User: Two sequences to start from. The target is a replication-associated protein (ORF2/G2P domain-containing) from Bacteria, possibly just one domain of it: MATRRKTYKLRGGDVYDVEEYPDGRYGAEGKVRQKKKKPTPEQMAAVNQANRAKICRRLLIEYFDTGDYFVTYTYKVEQRPKDMAAALKDLQKAIRKLRPKYKKANTPFCWIRNIERGTKGAWHIHLVIKKTSGAADWIEDAWEHGAVYITQIKKSRFYDEDFTKLANYITKNEKTREKRSDGSKGKPRLKEASYGHTRNMPLPEPKSQKLVRWQKEVKPKKGYYIANSYEGINPATGMRYRRYTLIRIHRRI
The binder is a 64-residue minibinder, and this is its starting sequence: MVEILSQEIEEEFITFRVLFRGREFVGSVLRKYFPSPDKIKAPSEEEFLHFFPFEYQVAESLRD

Structure prediction before any mutation:
């Protein structure tokens, strides 16, 4: 079975994100499709969420790092927006205050955000934005509708070495289910959400390779280890799929 | 229960290494949120959720 491998070189080669799937007449085109039926709405939602989180993760890897800010904006009850359009306007006003500060500081104005409306009526906005001197004050001053919480994002080798979990968190929406402490899936916590990011964060084009056969085992590039590996069936297409992340072993960085 | 294992106080941030639900987490929060630096207390579970909602969710997902 021929394999298509797409490799994203991220963060100057510190991270390679790899996707592999069947290619050519054996797996992608020119043969009778053997799928029994289309994905259910739940399967399609999971695929769409996975794709959104995947792109967000690559943005986090390429443009952000440990120490950049994770911002939460909240609303006072009396200042809650009536709908998402109003919440977007509130955030846009804050962003307009921040942009010139970052320009003057010669720091790229890059951000990723999610506006979240909870099922209990509370609104939260999560914003990942670049660290620079003085920015914590600017971020607090930019928000006039409630509280501001600023923490720093982490690439923790113990639980999130490649931003997979952070990307899943910041891209969550009304269809996302939290895993409960007993292993069950929780109730939806969001009524609606709006994910977005600055457009000045192009991702590199992947290197595309055709391989003669599906490799039985992934062999990491010299100087790298494999993280975040998955192999299975793409629920939207019914075809086998593999993804894995190669992380540079840092002895000097 | 949140237990502080160590802390590093910097000019703008306090970095906590905490034990929460059997796992270690590292979290950094603005120093000014802790107005009594000579008496730093472990955050309550509510404070941990409030300051570190992402880390809290990770801890939930890692429990089996």
């Amino acid at each position: 079975m021929a394999t298509r491998r797409k490799t994203y070189k991220l963060r100057g080669g510190d991270v390679y994100d790899v996707e592999e799937y069947p290619d050519g007449r054996y797996g992608a085109e020119g043969k009778v499709r053997q799928k029994k039926k289309k994905p259910t709405p739940e399967q399609m939602a999971a695929v769409n969420q996975a794709n959104r989180a995947k792109i967000c993760r690559r943005l986090l890897i390429e443009y952000f790092d440990t120490g950049d800010y994770f911002v939460t904006y909240t609303y006072k009850v009396e200042q809650r927006p009536k709908d998402m359009a109003a919440a977007l306007k509130d955030l846009q006003k804050a962003i307009r205050k921040l942009r010139p500060k970052y320009k003057k500081a010669n720091t790229p104005f890059c951000w990723i955000r999610n506006i979240e409306r909870g099922t209990k009526g509370a609104w939260h906005i999560h914003l990942v934005i670049k660290k620079t001197s003085g920015a914590a004050d600017w971020i607090e001053d930019a928000w006039e509708h409630g509280a501001v919480y600023i923490t720093q994002i982490k690439k923790s080798r113990f639980y999130d070495e490649d931003f997979t979990k952070l990307a899943n968190y910041i891209t969550k929406n009304e269809k996302t289910r939290e895993k409960r402490s007993d292993g069950s899936k929780g109730k939806p916590r969001l009524k609606e959400a709006s994910y977005g990011h600055t457009r000045n964060m192009p991702l590199p084009e992947p290197k595309s390779q055709k391989l003669v056969r599906w490799q039985k085992e992934v062999k990491p590039k010299k100087g790298y280890y494999i993280a975040n590996s998955y192999e299975g069936i793409n629920p939207a297409t019914g075809m086998r799929y593999r993804r894995y992340t190669l992380i540079r072993i840092h002895r000097r960085i | 229960m949140v237990e502080i294992l160590s802390q590093e106080i910097e000019e703008e941030f306090i970095t906590f290494r905490v034990l929460f639900r059997g796992r270690e987490f590292v979290g950094s929060v603005l120093r000014k949120y802790f107005p009594s630096p000579d008496k730093i207390k472990a955050p309550s579970e509510e404070e941990f959720l409030h300051f570190f909602p992402f880390e809290y969710q990770v801890a939930e997902s890692l429990r089996d």
Where on the target does it sit?

Reply: It lies over the target strand running from Val148 to Gln152, next to Tyr69. On one side is a helix carrying the acids Asp137 and Glu140; on the other, a helix with Lys165, Leu166 and Tyr169. Nearby loops add Lys154, Phe158 and Tyr159. All the structures and effects here are computed by a structure prediction model, not measured, and real binding may differ.

User: The first trial is Leu30 to Val. In the starting design, binder Leu30 sits in a strand and packs against target Ala136 and Ile150. After this change, does the predicted binding go down?

Reply: Yes, it is predicted to go down, so the starting design remains the working design. The model gives no dependable placement for Val30, so its contacts can't be read. A likely reason is size: valine is shorter and offers less greasy surface to Ala136 and Ile150.

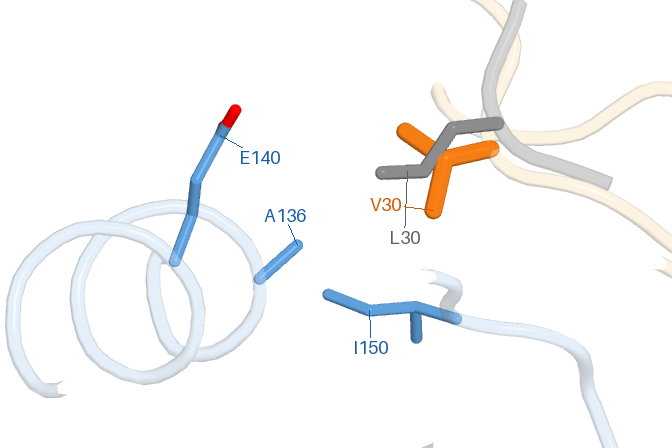
Leu30 to Val, with the old side chain in gray, the new one in orange and target residues Ala136, Glu140 and Ile150 in blue. Only one of the repeated predictions is pictured each time, with dashes for its possible hydrogen bonds; the description keeps to bonds found in a majority of the models.

User: Next is Val26 to Phe. Binder Val26, in the same strand, rests against target Lys154. How would you describe the impact on binding?

Reply: Negative, most likely, and the working design is unchanged. The pose is too uncertain to show what Phe26 touches. Perhaps the much larger ring is hard to fit where a small side chain sat beside Lys154.

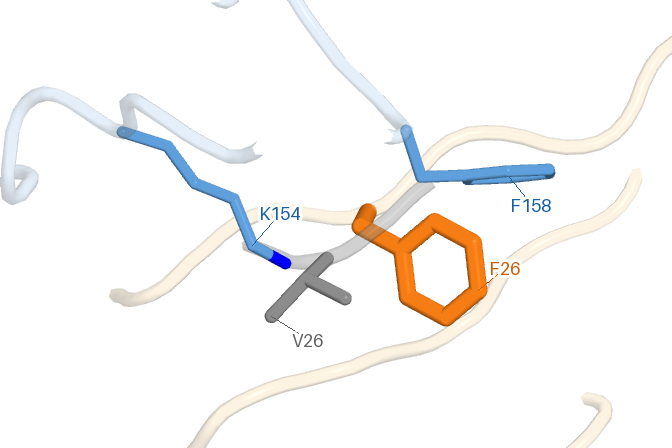
Val26 to Phe, shown with target residues Lys154 and Phe158.

User: Then Phe52 to Leu. Binder Phe52 is in a loop and packs on target Thr151. Does the variant retain less predicted affinity than the working design?

Reply: Yes, far less by the model's reckoning, and Phe52 stays. Leu52 has no trustworthy position. Leucine is still greasy but lacks the flat aromatic ring, which may be what this spot needs.

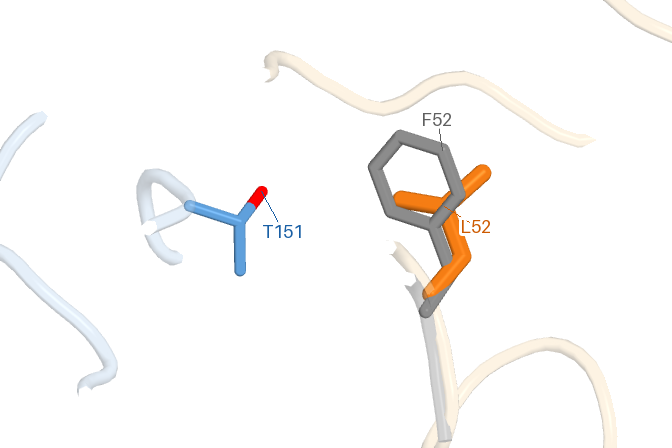
Phe52 to Leu, shown with target residue Thr151.

User: Glu12 to Lys reverses a charge. Binder Glu12, in a loop, only grazes target Tyr69 and Ala136. In what direction, if any, would this move binding?

Reply: Downward, according to the prediction, so Glu12 is kept. The new contacts are unresolved. The target is rich in lysine and arginine, so swapping a negative charge for a positive one plausibly costs some attraction.

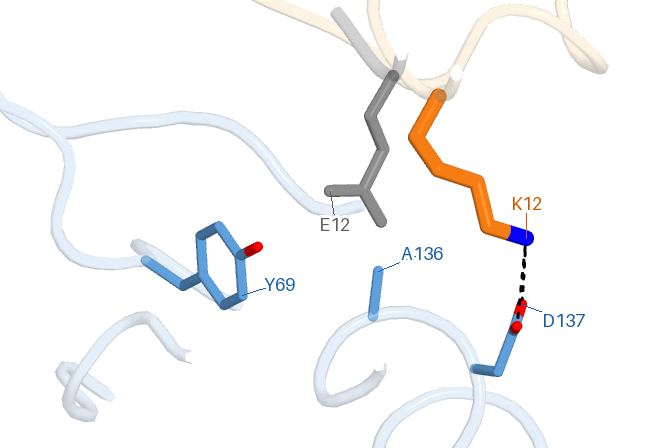
Glu12 to Lys, shown with target residues Tyr69, Ala136 and Asp137.

User: Here is a claim about Arg63 to Lys: the variant is a better binder than the working design. Binder Arg63 is in the loop near the end of the chain, in slight contact with target Ser181. Agree or disagree?

Reply: Disagree; it is predicted to bind worse, and Arg63 stays. Both side chains are positive, so net charge doesn't account for the drop. With Lys63 not confidently placed, the contacts leave the result unexplained.

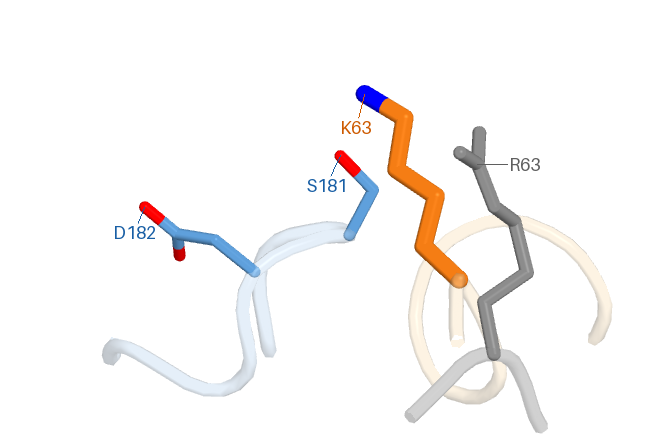
Arg63 to Lys, with the variant laid onto the earlier design's pose, near target residues Ser181 and Asp182.

User: Back to the loop position over target Thr151, now with Phe52 to Tyr. This keeps the ring and adds a hydroxyl. Is it deleterious to binding?

Reply: Yes, strongly deleterious in the prediction, and the working design still has Phe52. No reliable pose shows where Tyr52 goes. Since the ring is kept, the added polar group is the likely problem. With the leucine result, this suggests the position wants a ring without a hydroxyl.

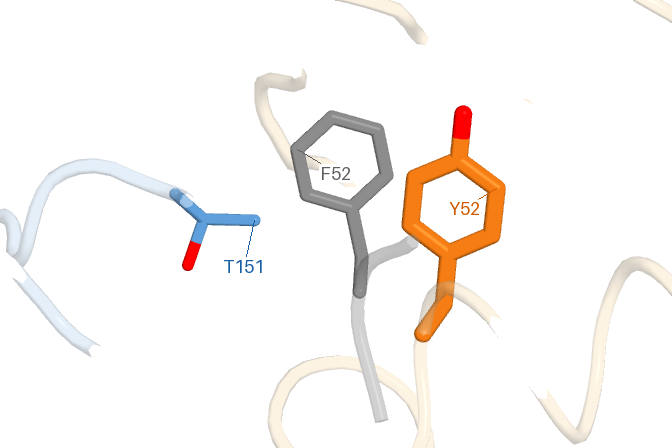
Phe52 to Tyr, shown with target residue Thr151.

User: Glu12 comes up again, this time as Glu12 to Tyr. The old residue's contact is the same light touch on target Tyr69 and Ala136. Does predicted binding go down after this change?

Reply: Yes, it is expected to go down, and Glu12 is retained. Tyr12 has no settled position in the model. Lysine and tyrosine both remove the acid here, so the negative charge itself may be what helps.

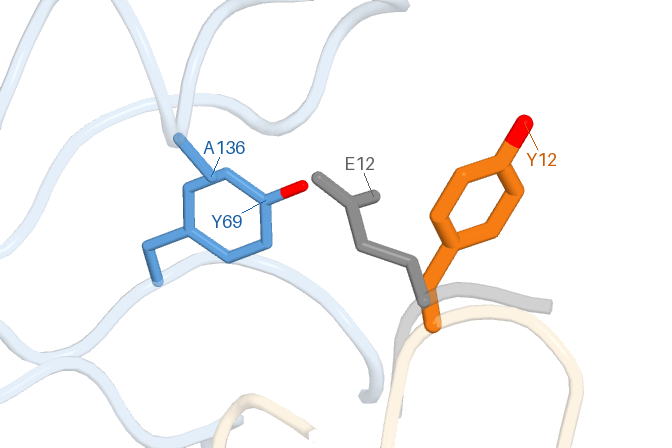
Glu12 to Tyr, shown with target residues Tyr69 and Ala136.

User: Now Phe54 to Leu. Binder Phe54, on a helix, packs among target Asp160, Lys165, Leu166 and Tyr169. What is the impact on binding?

Reply: Strongly negative, most likely, so Phe54 stays. Leu54's contacts can't be made out with confidence. Phenylalanine reaches several target residues at once, and leucine, being smaller and without a ring, probably can't cover them as well.

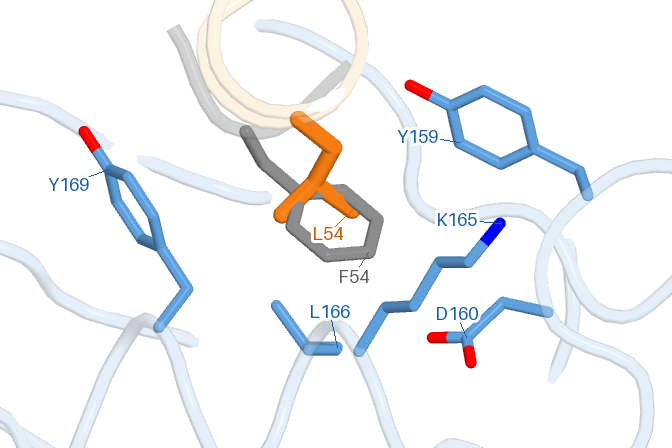
Phe54 to Leu, shown with target residues Tyr159, Asp160, Lys165, Leu166 and Tyr169.

User: On the same helix, Gln57 to Val. Binder Gln57 packs on target Tyr169. Does the variant retain less predicted affinity than the working design?

Reply: No, it retains about the same, so the change isn't carried forward. Val57 still packs on Tyr169, which may be why little is lost. Other contacts shift: binder Thr15 gains a hydrogen bond to target Lys154, for instance, while Ser28 loses one to Gln152.

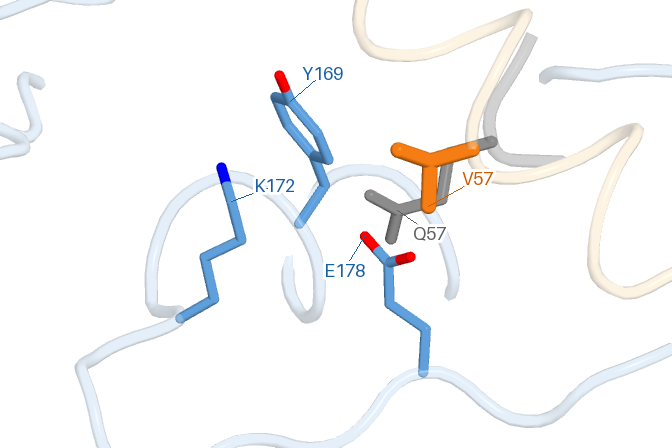
Gln57 to Val, shown with target residues Tyr169, Lys172 and Glu178.

User: Phe51 to Gln replaces a greasy ring with a polar chain. Binder Phe51, on a helix, packs on target Tyr149. In what direction would this move binding?

Reply: Upward, and by a large margin in the prediction. Gln51 joins the working design. It still packs on Tyr149, and its side chain adds a hydrogen bond to the backbone of target Ile150, which phenylalanine can't make. That is the likeliest reason, because the shifts elsewhere match those seen with Val57, where binding stayed level.

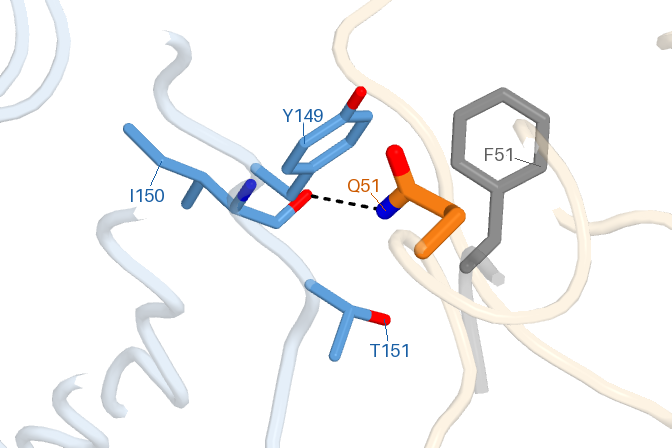
Phe51 to Gln, shown with target residues Tyr149, Ile150 and Thr151.

User: With Gln51 in place, consider Ser28 to Thr. Binder Ser28, in a strand, makes a backbone hydrogen bond to target Thr151 and another hydrogen bond to Lys154. Claim: the variant is a better binder. Agree or disagree?

Reply: Disagree; it is predicted to bind far worse, and Ser28 stays. Thr28 packs on target Gln152, but both of those hydrogen bonds are gone, as is Thr15's bond to Lys154. The extra methyl group may crowd a tight spot.

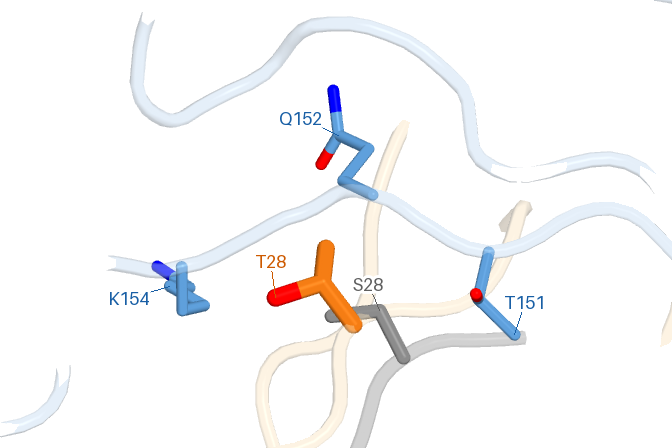
Ser28 to Thr in the design carrying Gln51, shown with target residues Thr151, Gln152 and Lys154.

User: Pro53 to Ser is next. Binder Pro53, at the start of a helix, packs on target His126. Is the change deleterious?

Reply: No, it is predicted to be neutral, and the working design keeps Pro53. Ser53 gives up the packing on His126 but hydrogen-bonds to target Tyr169, while binder His50 loses a hydrogen bond to Tyr149. These gains and losses may roughly cancel.

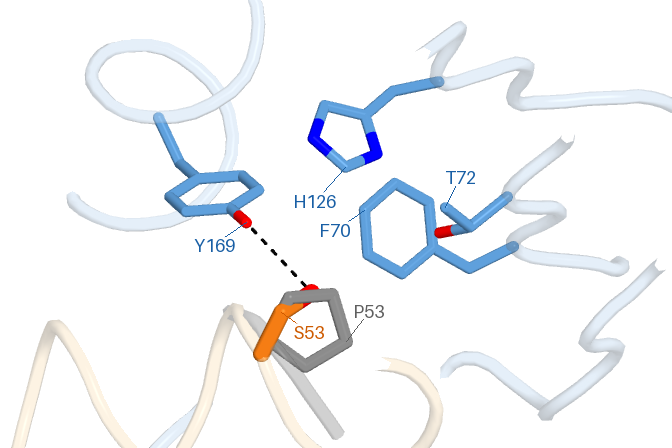
Pro53 to Ser, shown with target residues Phe70, Thr72, His126 and Tyr169.

User: Tyr33 to Phe removes just a hydroxyl. Binder Tyr33, in a loop, hydrogen-bonds to target Glu140. Does predicted binding go down?

Reply: Yes, a long way down, so Tyr33 remains. Phe33 has only slight contact with Glu140 and can't make the hydrogen bond. Losing a polar partner for that acid is the probable cost, though several contacts elsewhere shift too.

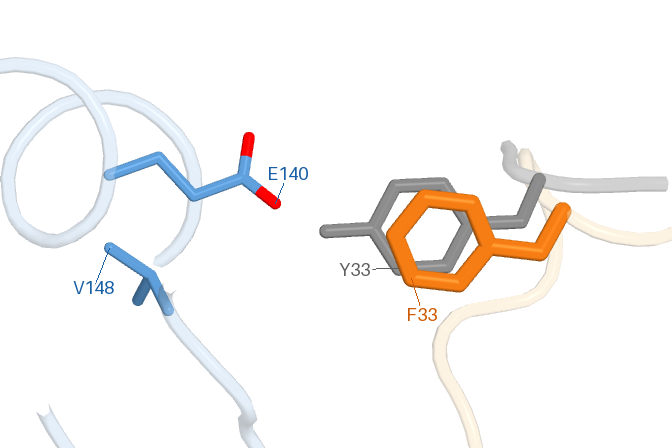
Tyr33 to Phe, shown with target residues Glu140 and Val148.

User: Now Phe13 to Val. Binder Phe13, in a strand, packs on target Tyr69, Ile150, Thr151 and Gln152. How would you describe the impact?

Reply: Strongly negative, most likely, and Phe13 stays. Val13 just brushes Tyr69 and Ala136. Nearby binder acids pick up new polar contacts, including a salt bridge from Glu10 to target Lys131, but these evidently don't make up for the lost aromatic surface.

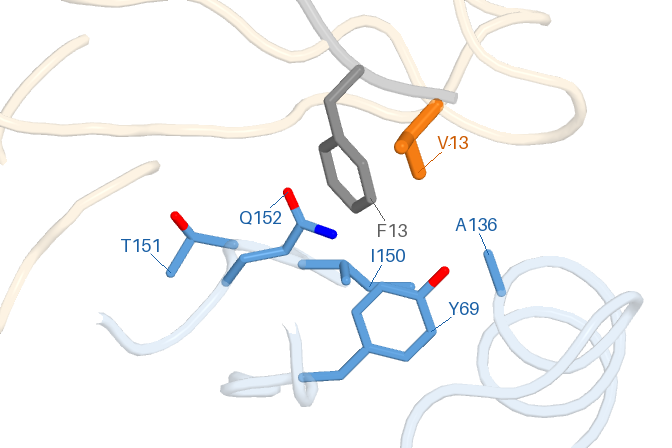
Phe13 to Val, shown with target residues Tyr69, Ala136, Ile150, Thr151 and Gln152.

User: Arg21 to Gln lies away from the interface: binder Arg21, in a loop, has no steady target contact. Does the variant retain less predicted affinity?

Reply: No, it is predicted to hold more, a plain gain, so Gln21 joins Gln51 in the working design. Gln21 has no steady contact either, so the contacts don't explain it. One tentative idea is that removing a positive charge eases repulsion from this lysine- and arginine-rich target.

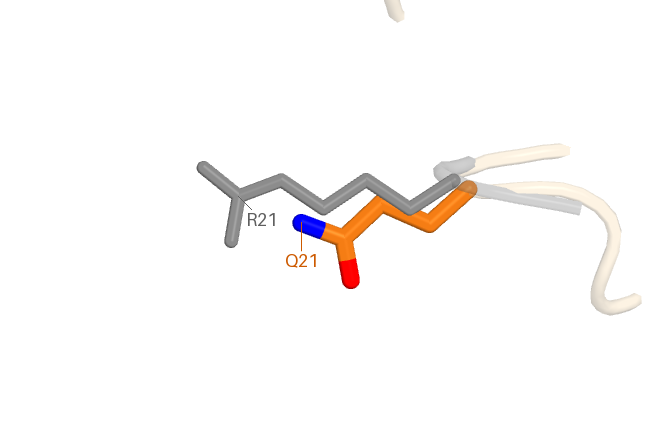
Arg21 to Gln, where no target residue is close enough to be drawn.

User: Ser28 to Thr again, now with both glutamines present. Ser28 makes its backbone hydrogen bond to target Thr151, further hydrogen bonds to Gln152 and Lys154, and packs on Gln152. In what direction does binding move?

Reply: Sharply downward in the prediction, so Ser28 stays. This time Thr28 keeps the backbone bond and gains others to Thr151 and the backbone of Gln152, so lost bonding at this position is not the whole story. Phe13 no longer packs on Thr151, nor Thr15 on Lys154, which would fit a bulkier residue disturbing its neighbours.

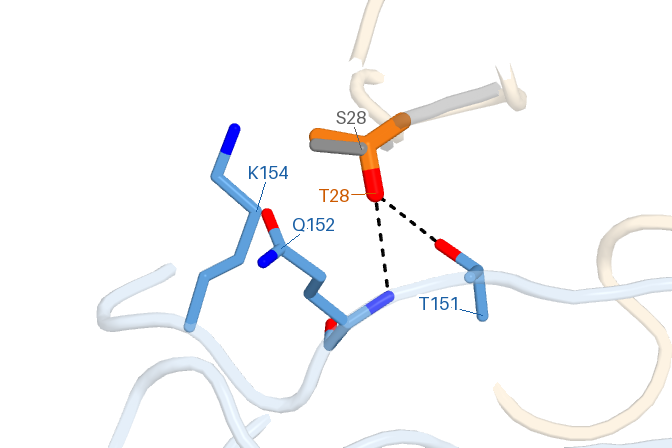
Ser28 to Thr in the design carrying Gln51 and Gln21, shown with target residues Thr151, Gln152 and Lys154.

User: So which design comes out on top?

Reply: The one carrying Phe51 to Gln and Arg21 to Gln, predicted to bind far better than the start. Its sequence is: MVEILSQEIEEEFITFRVLFQGREFVGSVLRKYFPSPDKIKAPSEEEFLHQFPFEYQVAESLRD

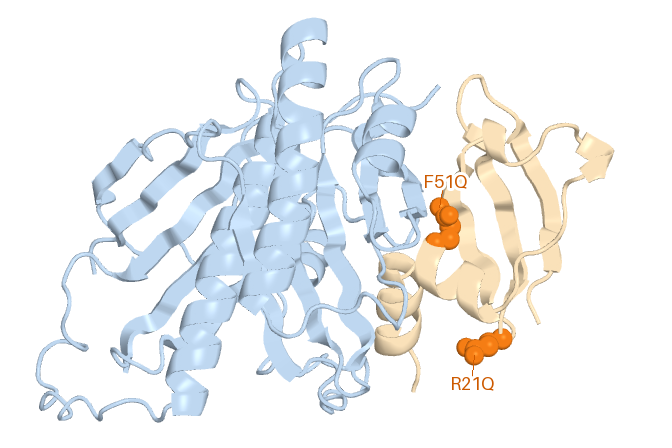
The whole final complex, with the target in pale blue, the binder in pale orange and the side chains that differ from the start as orange spheres.

User: What does this target want from a binder?

Reply: The predictions favor aromatic rings at binder positions 13, 52 and 54, against the strand around Thr151 and the helix with Lys165 and Tyr169. Position 52 should have no hydroxyl, whereas position 33 needs one to reach target Glu140. Leucine suits position 30 better than the shorter valine.

Position 28 should stay small: threonine fails twice, even with hydrogen bonds in place. Position 26 also favors its small valine over phenylalanine. At position 51, a side chain that packs on Tyr149 and also bonds to the strand's backbone beats a purely greasy one.

As for charge, an acid at position 12 is favored over lysine or tyrosine, and glutamine over arginine at position 21, though the reason there is uncertain. Arginine is preferred to lysine at position 63, also without a clear cause. Positions 53 and 57 tolerate the one swap tried at each. The things to avoid, then, are trimming the aromatic anchors, adding bulk at 26 or 28, and dropping the hydroxyl that meets Glu140.